Biochemist: The target is a helix-turn-helix transcriptional regulator from Acetomicrobium: MAKVGSRFKKIFKEAQQHPAYWMEDLRLQFLEGISAIMESQGITQKELADRMAVSEAYISRVFNDNVEKNFTLNTLVELSKAVNAEVKIIVTPQKSKGV

The starting nanobody, numbered sequentially along its chain, is: QVQLVESGGGLVQAGGSLRLSCAASRRTSSIRAMAWFRQAPGKEREFVAKIYLLSGITTYGDSVKGRFTISRDNAEYLVYLQMDSLKPEDTAVYYCAAARSVLVGNSPESFDYWGQGTQVTVSS

Structural biologist: Every structure and outcome here is a computational prediction, and none comes from an assay.

Biochemist: The first round replaces binder residues K to R at position 50, Y to D at position 52 and L to P at position 103. K50 forms a salt bridge with target E39. Y52 lies against target E32, S35 and A36, hydrogen-bonding to S35, while L103 contacts target M38, Q45 and F63. Quick check on the prediction: gain, loss or wash?

Structural biologist: Loss, with no reliable placement on the target. Losing an aromatic ring and a hydrophobic leucine could both matter, but the effects can't be separated. The starting design remains our reference, the best so far.

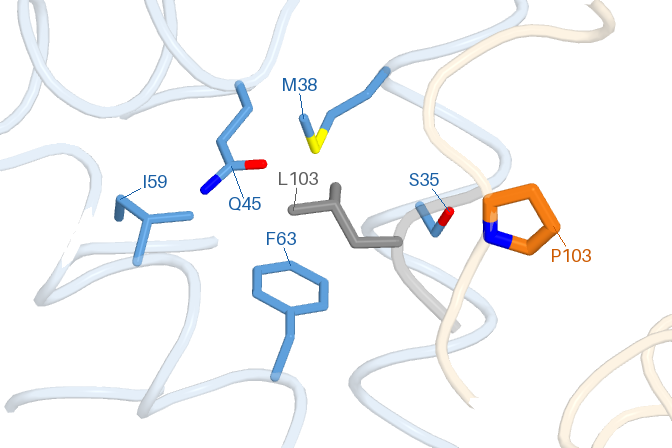
L to P at position 103, overlaid on the earlier pose near target M38, Q45 and F63, with the old side chain gray, the new one orange and target residues blue. Each close-up shows one of several predicted models, with close polar atoms joined by dashes; some don't hold up in repeat predictions, and the text doesn't count them.

Biochemist: Next is N to S at position 106, in CDR3, where the asparagine touches and hydrogen-bonds to target E39. Would you call the predicted binder stronger or weaker?

Structural biologist: Stronger. S106 hydrogen-bonds to E39 through both side chain and backbone, and binder L54 gains contact with target Q29. The shorter side chain probably lets the loop approach the carboxylate. This becomes the reference.

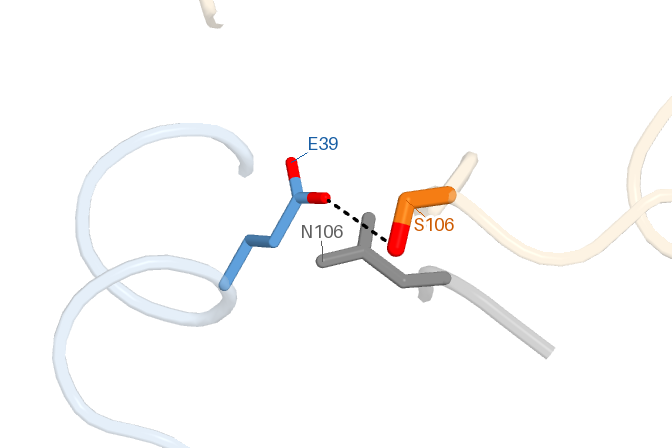
N to S at position 106, with target E39.

Biochemist: Suppose we combine R to Q at position 32, Y to L at position 52 and S to T at position 106. Binder R32 rests on target L28, Y52 covers target E32, S35 and A36, and S106 bonds to target E39. Is predicted binding poorer?

Structural biologist: Yes, much poorer, and the complex can't be modelled with confidence. The ring at 52 is missing again, though any of these replacements could be responsible.

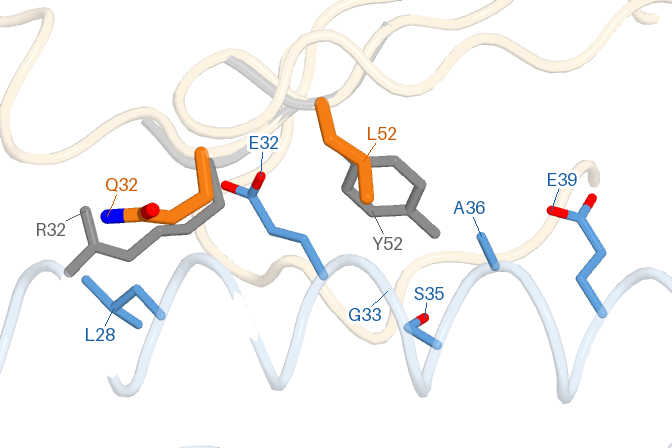
Y to L at position 52 and R to Q at position 32, overlaid on the earlier pose near target L28, E32 and S35.

Biochemist: Would R to Y at position 32 alone, at that CDR1 contact with target L28, help or hurt the modelled interaction?

Structural biologist: Hurt. Tyrosine still touches L28, so the contacts don't explain it. Perhaps arginine's flexibility or positive charge suits this acidic surface.

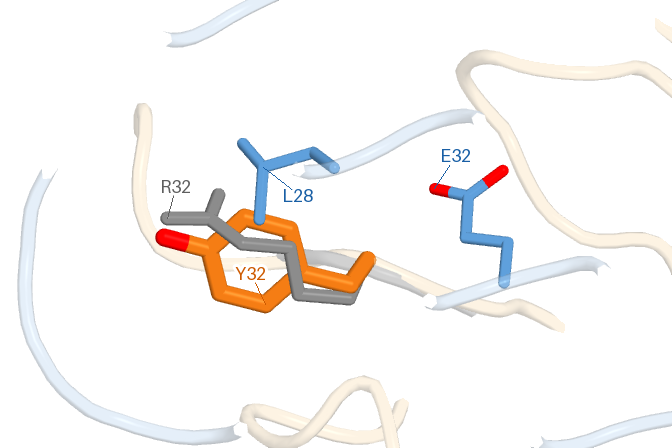
R to Y at position 32, with target L28 and E32.

Biochemist: Binder L53, in CDR2, only grazes target E32. How does L to F at position 53 fare against the reference in the predictions?

Structural biologist: About equally. Phenylalanine is just as peripheral, so its bulk apparently finds little to engage. We keep leucine.

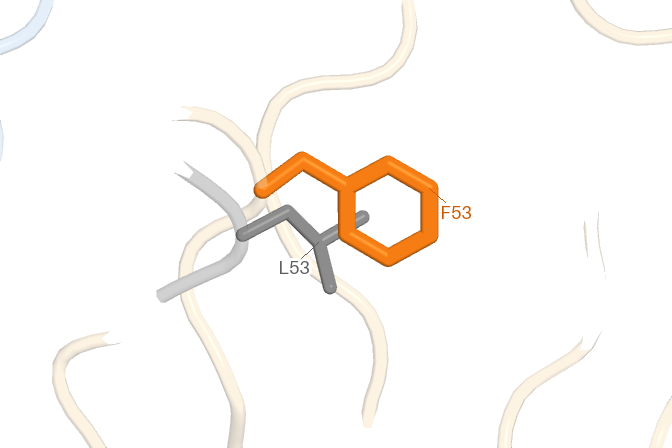
L to F at position 53, with no target residue close enough to draw.

Biochemist: Binder S55 sits against target E32, hydrogen-bonding to it through backbone and side chain. S to D at position 55: predicted gain, loss or wash?

Structural biologist: A large loss, leaving no trustworthy pose. Aspartate likely trades a hydrogen-bond donor for a negative charge right beside a glutamate.

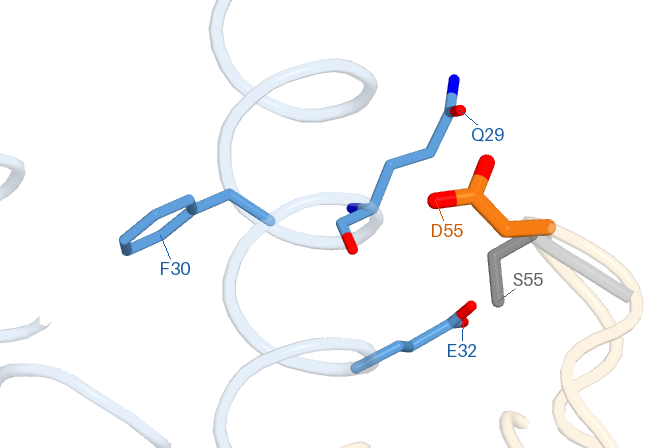
S to D at position 55, overlaid on the earlier pose near target Q29 and E32.

Biochemist: Take Y to Q at position 52 by itself, replacing the ring that spans target E32, S35 and A36. Is the expected binding stronger or weaker?

Structural biologist: Far weaker, and the binding mode becomes uncertain. Glutamine can still make hydrogen bonds, which suggests that what it lacks is the broad, flat surface against the target helix.

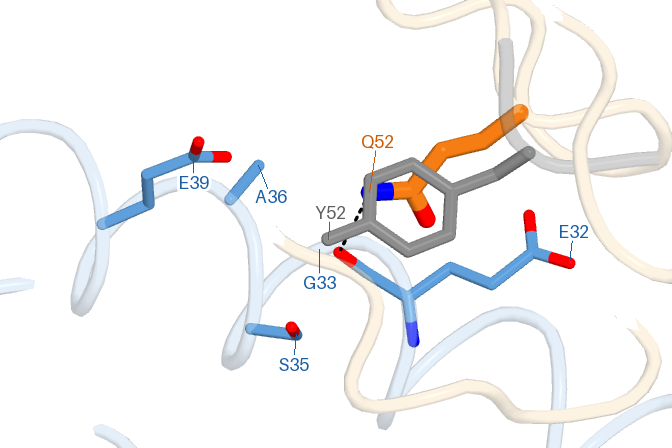
Y to Q at position 52, with target E32, S35 and A36.

Biochemist: Suppose we make G to S at position 105, where the binder only brushes target E39. Does the modelled binder become poorer?

Structural biologist: No, about as good as before. Serine hardly reaches E39 either, so there seems to be spare room. The reference is unchanged.

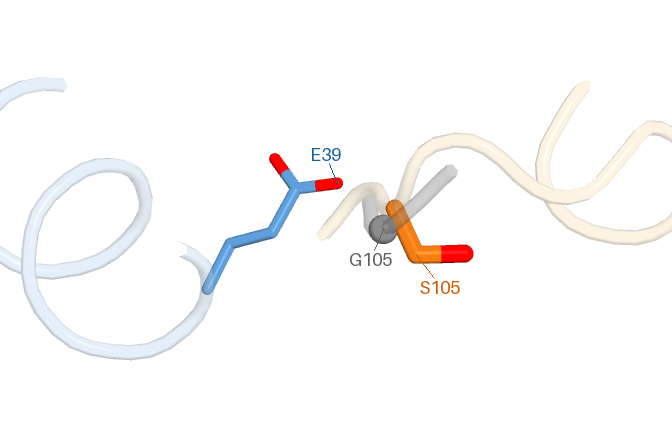
G to S at position 105, with target E39.

Biochemist: Now R to W at position 32 with Y to T at position 52, altering the contacts with target L28 and with target E32, S35 and A36. Are they predicted to help or hurt?

Structural biologist: Hurt, badly, with no dependable arrangement of the complex. An aromatic at 32 and a ringless residue at 52 have each been unfavorable alone, so both may contribute.

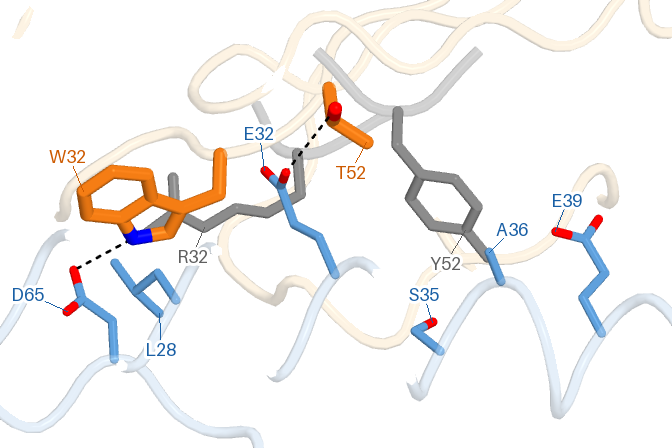
Y to T at position 52 and R to W at position 32, with target L28, E32 and S35.

Biochemist: How does S to F at position 55, replacing the serine bonded to target E32, compare with the reference computationally?

Structural biologist: It fares far worse, and no convincing pose emerges. Phenylalanine has no side-chain donor for E32 and is probably too large for the space.

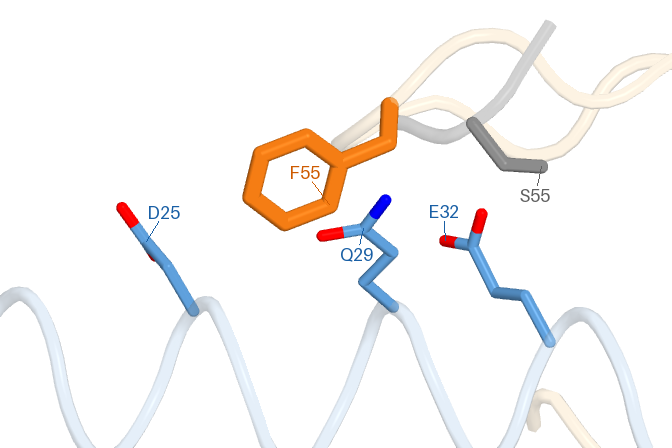
S to F at position 55, with target D25, Q29 and E32.

Biochemist: Binder L54 contacts target L28, Q29 and E32, and its backbone hydrogen-bonds to E32. L to V at position 54: gain, loss or wash in the model?

Structural biologist: Gain. Valine keeps those same contacts, so they offer no clear explanation. A compact, beta-branched side chain may fit more snugly or steady the loop. This is the new reference.

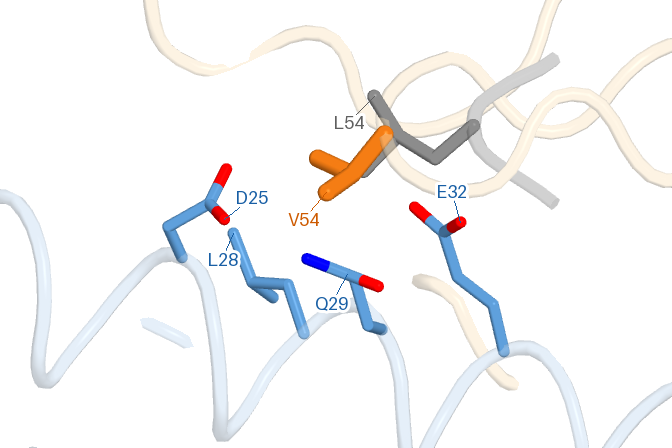
L to V at position 54, with target D25, L28, Q29 and E32.

Biochemist: Binder R26, in CDR1, has no consistent contact with the target. With R to K at position 26, is predicted binding stronger or weaker?

Structural biologist: Neither; it is comparable. Lysine preserves the charge and makes no lasting contact either. R26 stays.

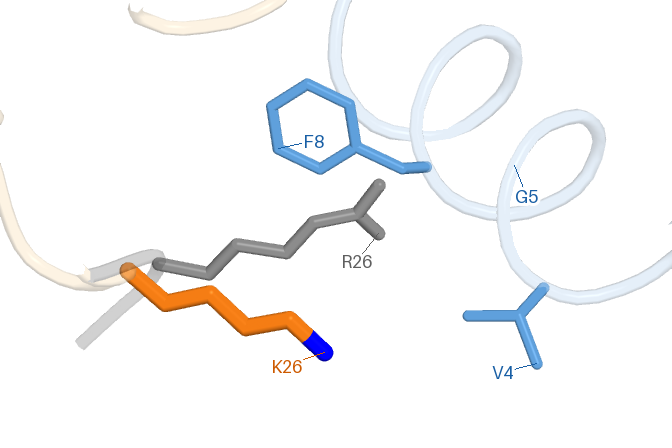
R to K at position 26, with target V4, G5 and F8.

Biochemist: Suppose we pair R to L at position 32 with L to D at position 53. In this reference, binder R32 touches target L28 and forms salt bridges with target E24 and D65, while L53 skims target E32. Is the expected binding poorer?

Structural biologist: Yes, poorer. L32 retains the L28 contact without the salt bridges, and D53 stays marginal. The pose shifts, and binder S106 loses its hydrogen bonds to target E39. Removing a positive charge and adding a negative one plausibly both work against an acidic surface, but neither is isolated here.

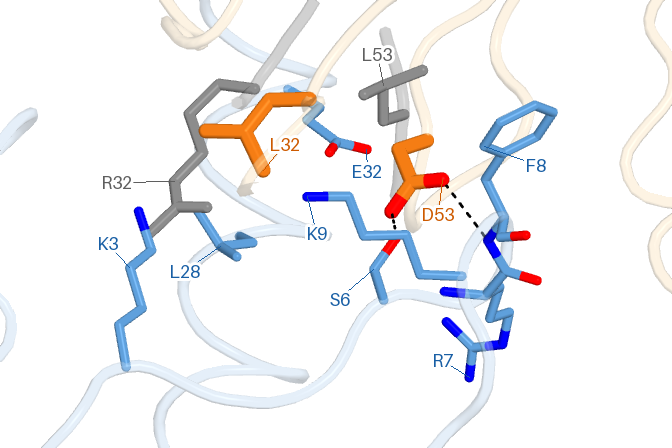
R to L at position 32 and L to D at position 53, with target residues including F8, L28 and E32.

Biochemist: In CDR3, V104 lightly touches target S35 and E39, and G105 just reaches E39. Would V to I at position 104 with G to T at position 105 help or hurt, as modelled?

Structural biologist: Help. The I104 backbone hydrogen-bonds to S35, while T105 remains at the edge. Together they may favor a better-fitting loop shape, though I can't credit either alone. Both enter the reference.

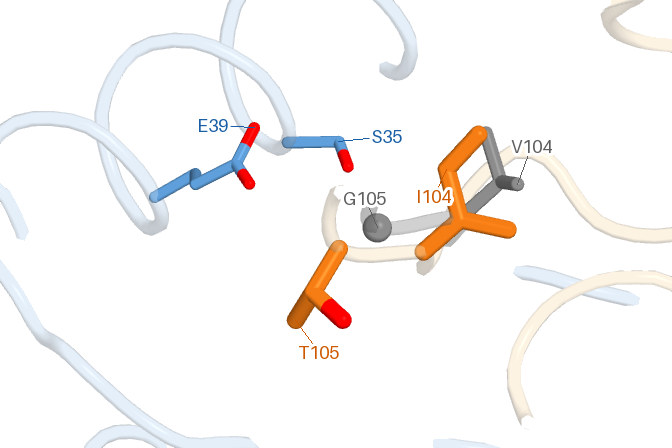
V to I at position 104 and G to T at position 105, with target S35 and E39.

Biochemist: How does S to N at position 55 fare in the predictions, given the serine's hydrogen bonds to target E32?

Structural biologist: Worse. N55 contacts target Q29 and E32 and keeps the backbone bond to E32, but its side chain bonds to the Q29 backbone instead. Together with aspartate and phenylalanine, this suggests that the site favors a small donor aimed at E32.

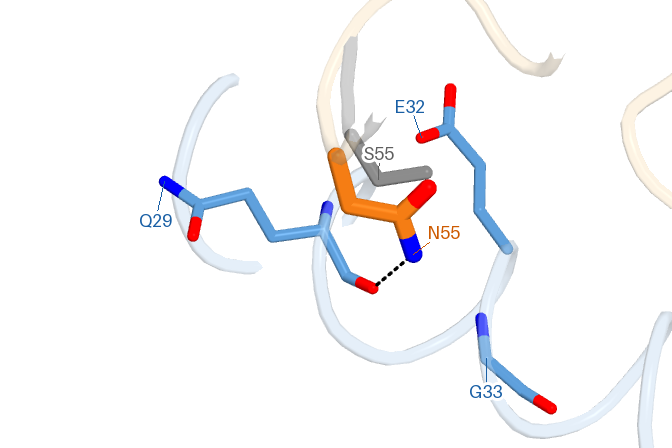
S to N at position 55, with target Q29, E32 and G33.

Biochemist: Consider Y to D at position 52, V to G at position 54 and S to G at position 106. Y52 meets target E32 and S35, V54 meets target L28, Q29 and E32, and S106 bonds to target E39. Predicted gain, loss or wash?

Structural biologist: A heavy loss, without a credible pose. A ring, a hydrophobic contact and a hydroxyl donor vanish together, and the glycines may loosen the loops. The blame can't be apportioned.

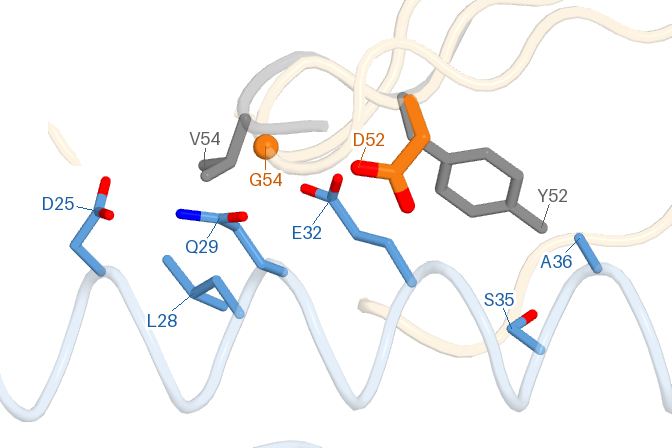
V to G at position 54 and Y to D at position 52, overlaid on the earlier pose near target L28, E32 and S35.

Biochemist: Now T to S at position 28, Y to F at position 52 and L to M at position 53. Binder T28 makes no regular contact, Y52 rests on target E32 and S35 and hydrogen-bonds to S35, and L53 grazes E32. Stronger or weaker in the model?

Structural biologist: Stronger. F52 still lies against E32 but gives up the S35 contacts, S28 stays out of the interface, and M53 remains peripheral. The contacts don't reveal the source of the gain, but the tyrosine hydroxyl appears dispensable. All three are carried forward.

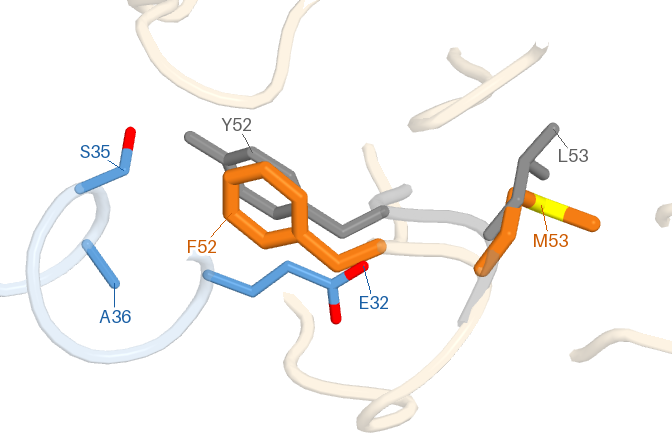
Y to F at position 52 and L to M at position 53, with target E32, S35 and A36.

Biochemist: Suppose we make F to S at position 52, where the ring sits on target E32. Does predicted binding get poorer?

Structural biologist: Yes, far poorer, and the binder has no well-defined position. As with glutamine, the likely problem is the missing aromatic surface.

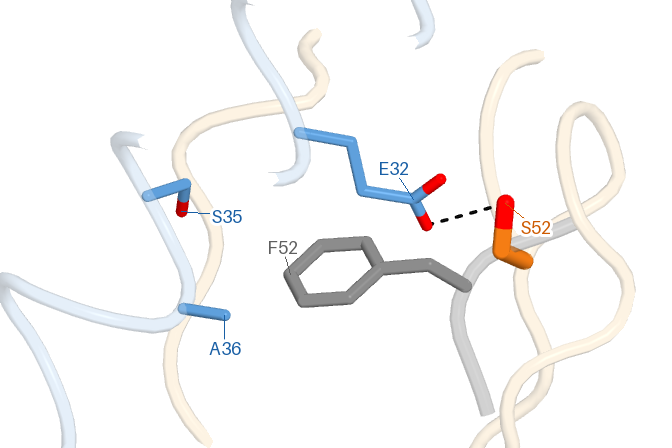
F to S at position 52, with target E32, S35 and A36.

Biochemist: Binder R32 leans on target L28 in the current reference. Would R to K at position 32 help or hurt the computed interaction?

Structural biologist: Neither, really. Lysine keeps the L28 contact and, unlike tyrosine, also keeps a flexible, positively charged chain, which may be what counts. We retain arginine.

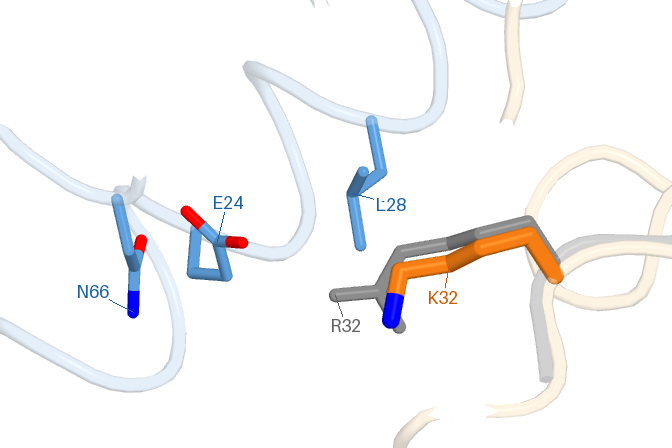
R to K at position 32, with target E24, L28 and N66.

Biochemist: Which design comes out best overall?

Structural biologist: The current reference, carrying S28, F52, M53, V54, I104, T105 and S106. It is predicted to bind far better than the start, with a confidently modelled interface. Its sequence is: QVQLVESGGGLVQAGGSLRLSCAASRRSSSIRAMAWFRQAPGKEREFVAKIFMVSGITTYGDSVKGRFTISRDNAEYLVYLQMDSLKPEDTAVYYCAAARSVLITSSPESFDYWGQGTQVTVSS

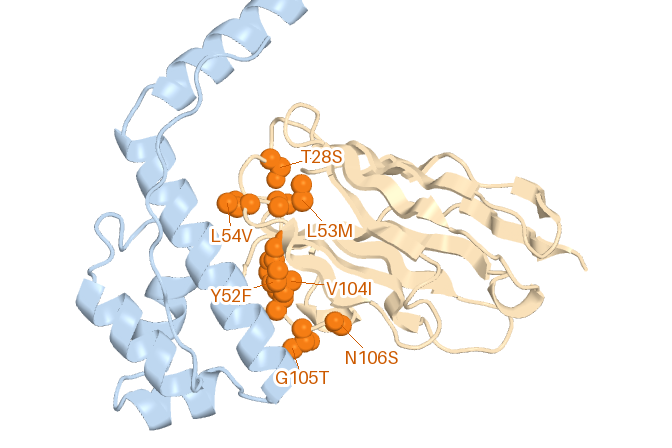
The final complex, with the target pale blue, the binder pale orange and side chains that differ from the start as orange spheres.

Biochemist: So what does this target want from a binder?

Structural biologist: The predictions favor hydrogen-bond donors and close-fitting nonpolar groups along its acidic helical face. In CDR2, that means an aromatic ring at 52 and a small serine at 55, both against target E32, with a compact valine at 54 meeting target D25, L28, Q29 and E32. Target E39 takes a salt bridge from binder K50 and hydrogen bonds from S106, where serine outperforms asparagine. Position 32, beside target L28, does best with arginine or lysine.

In CDR3, V102 contacts target L31, E32 and F63 and bonds to S35 through its backbone, L103 meets target M38, Q45 and F63, and S101 bonds to target N64. These positions and K50 are never varied alone, so their preferences are less certain. Binder positions 26, 53 and 105 appear more forgiving.

The predictions argue against losing the ring at 52, putting bulk or negative charge at 55, and placing an aromatic at 32.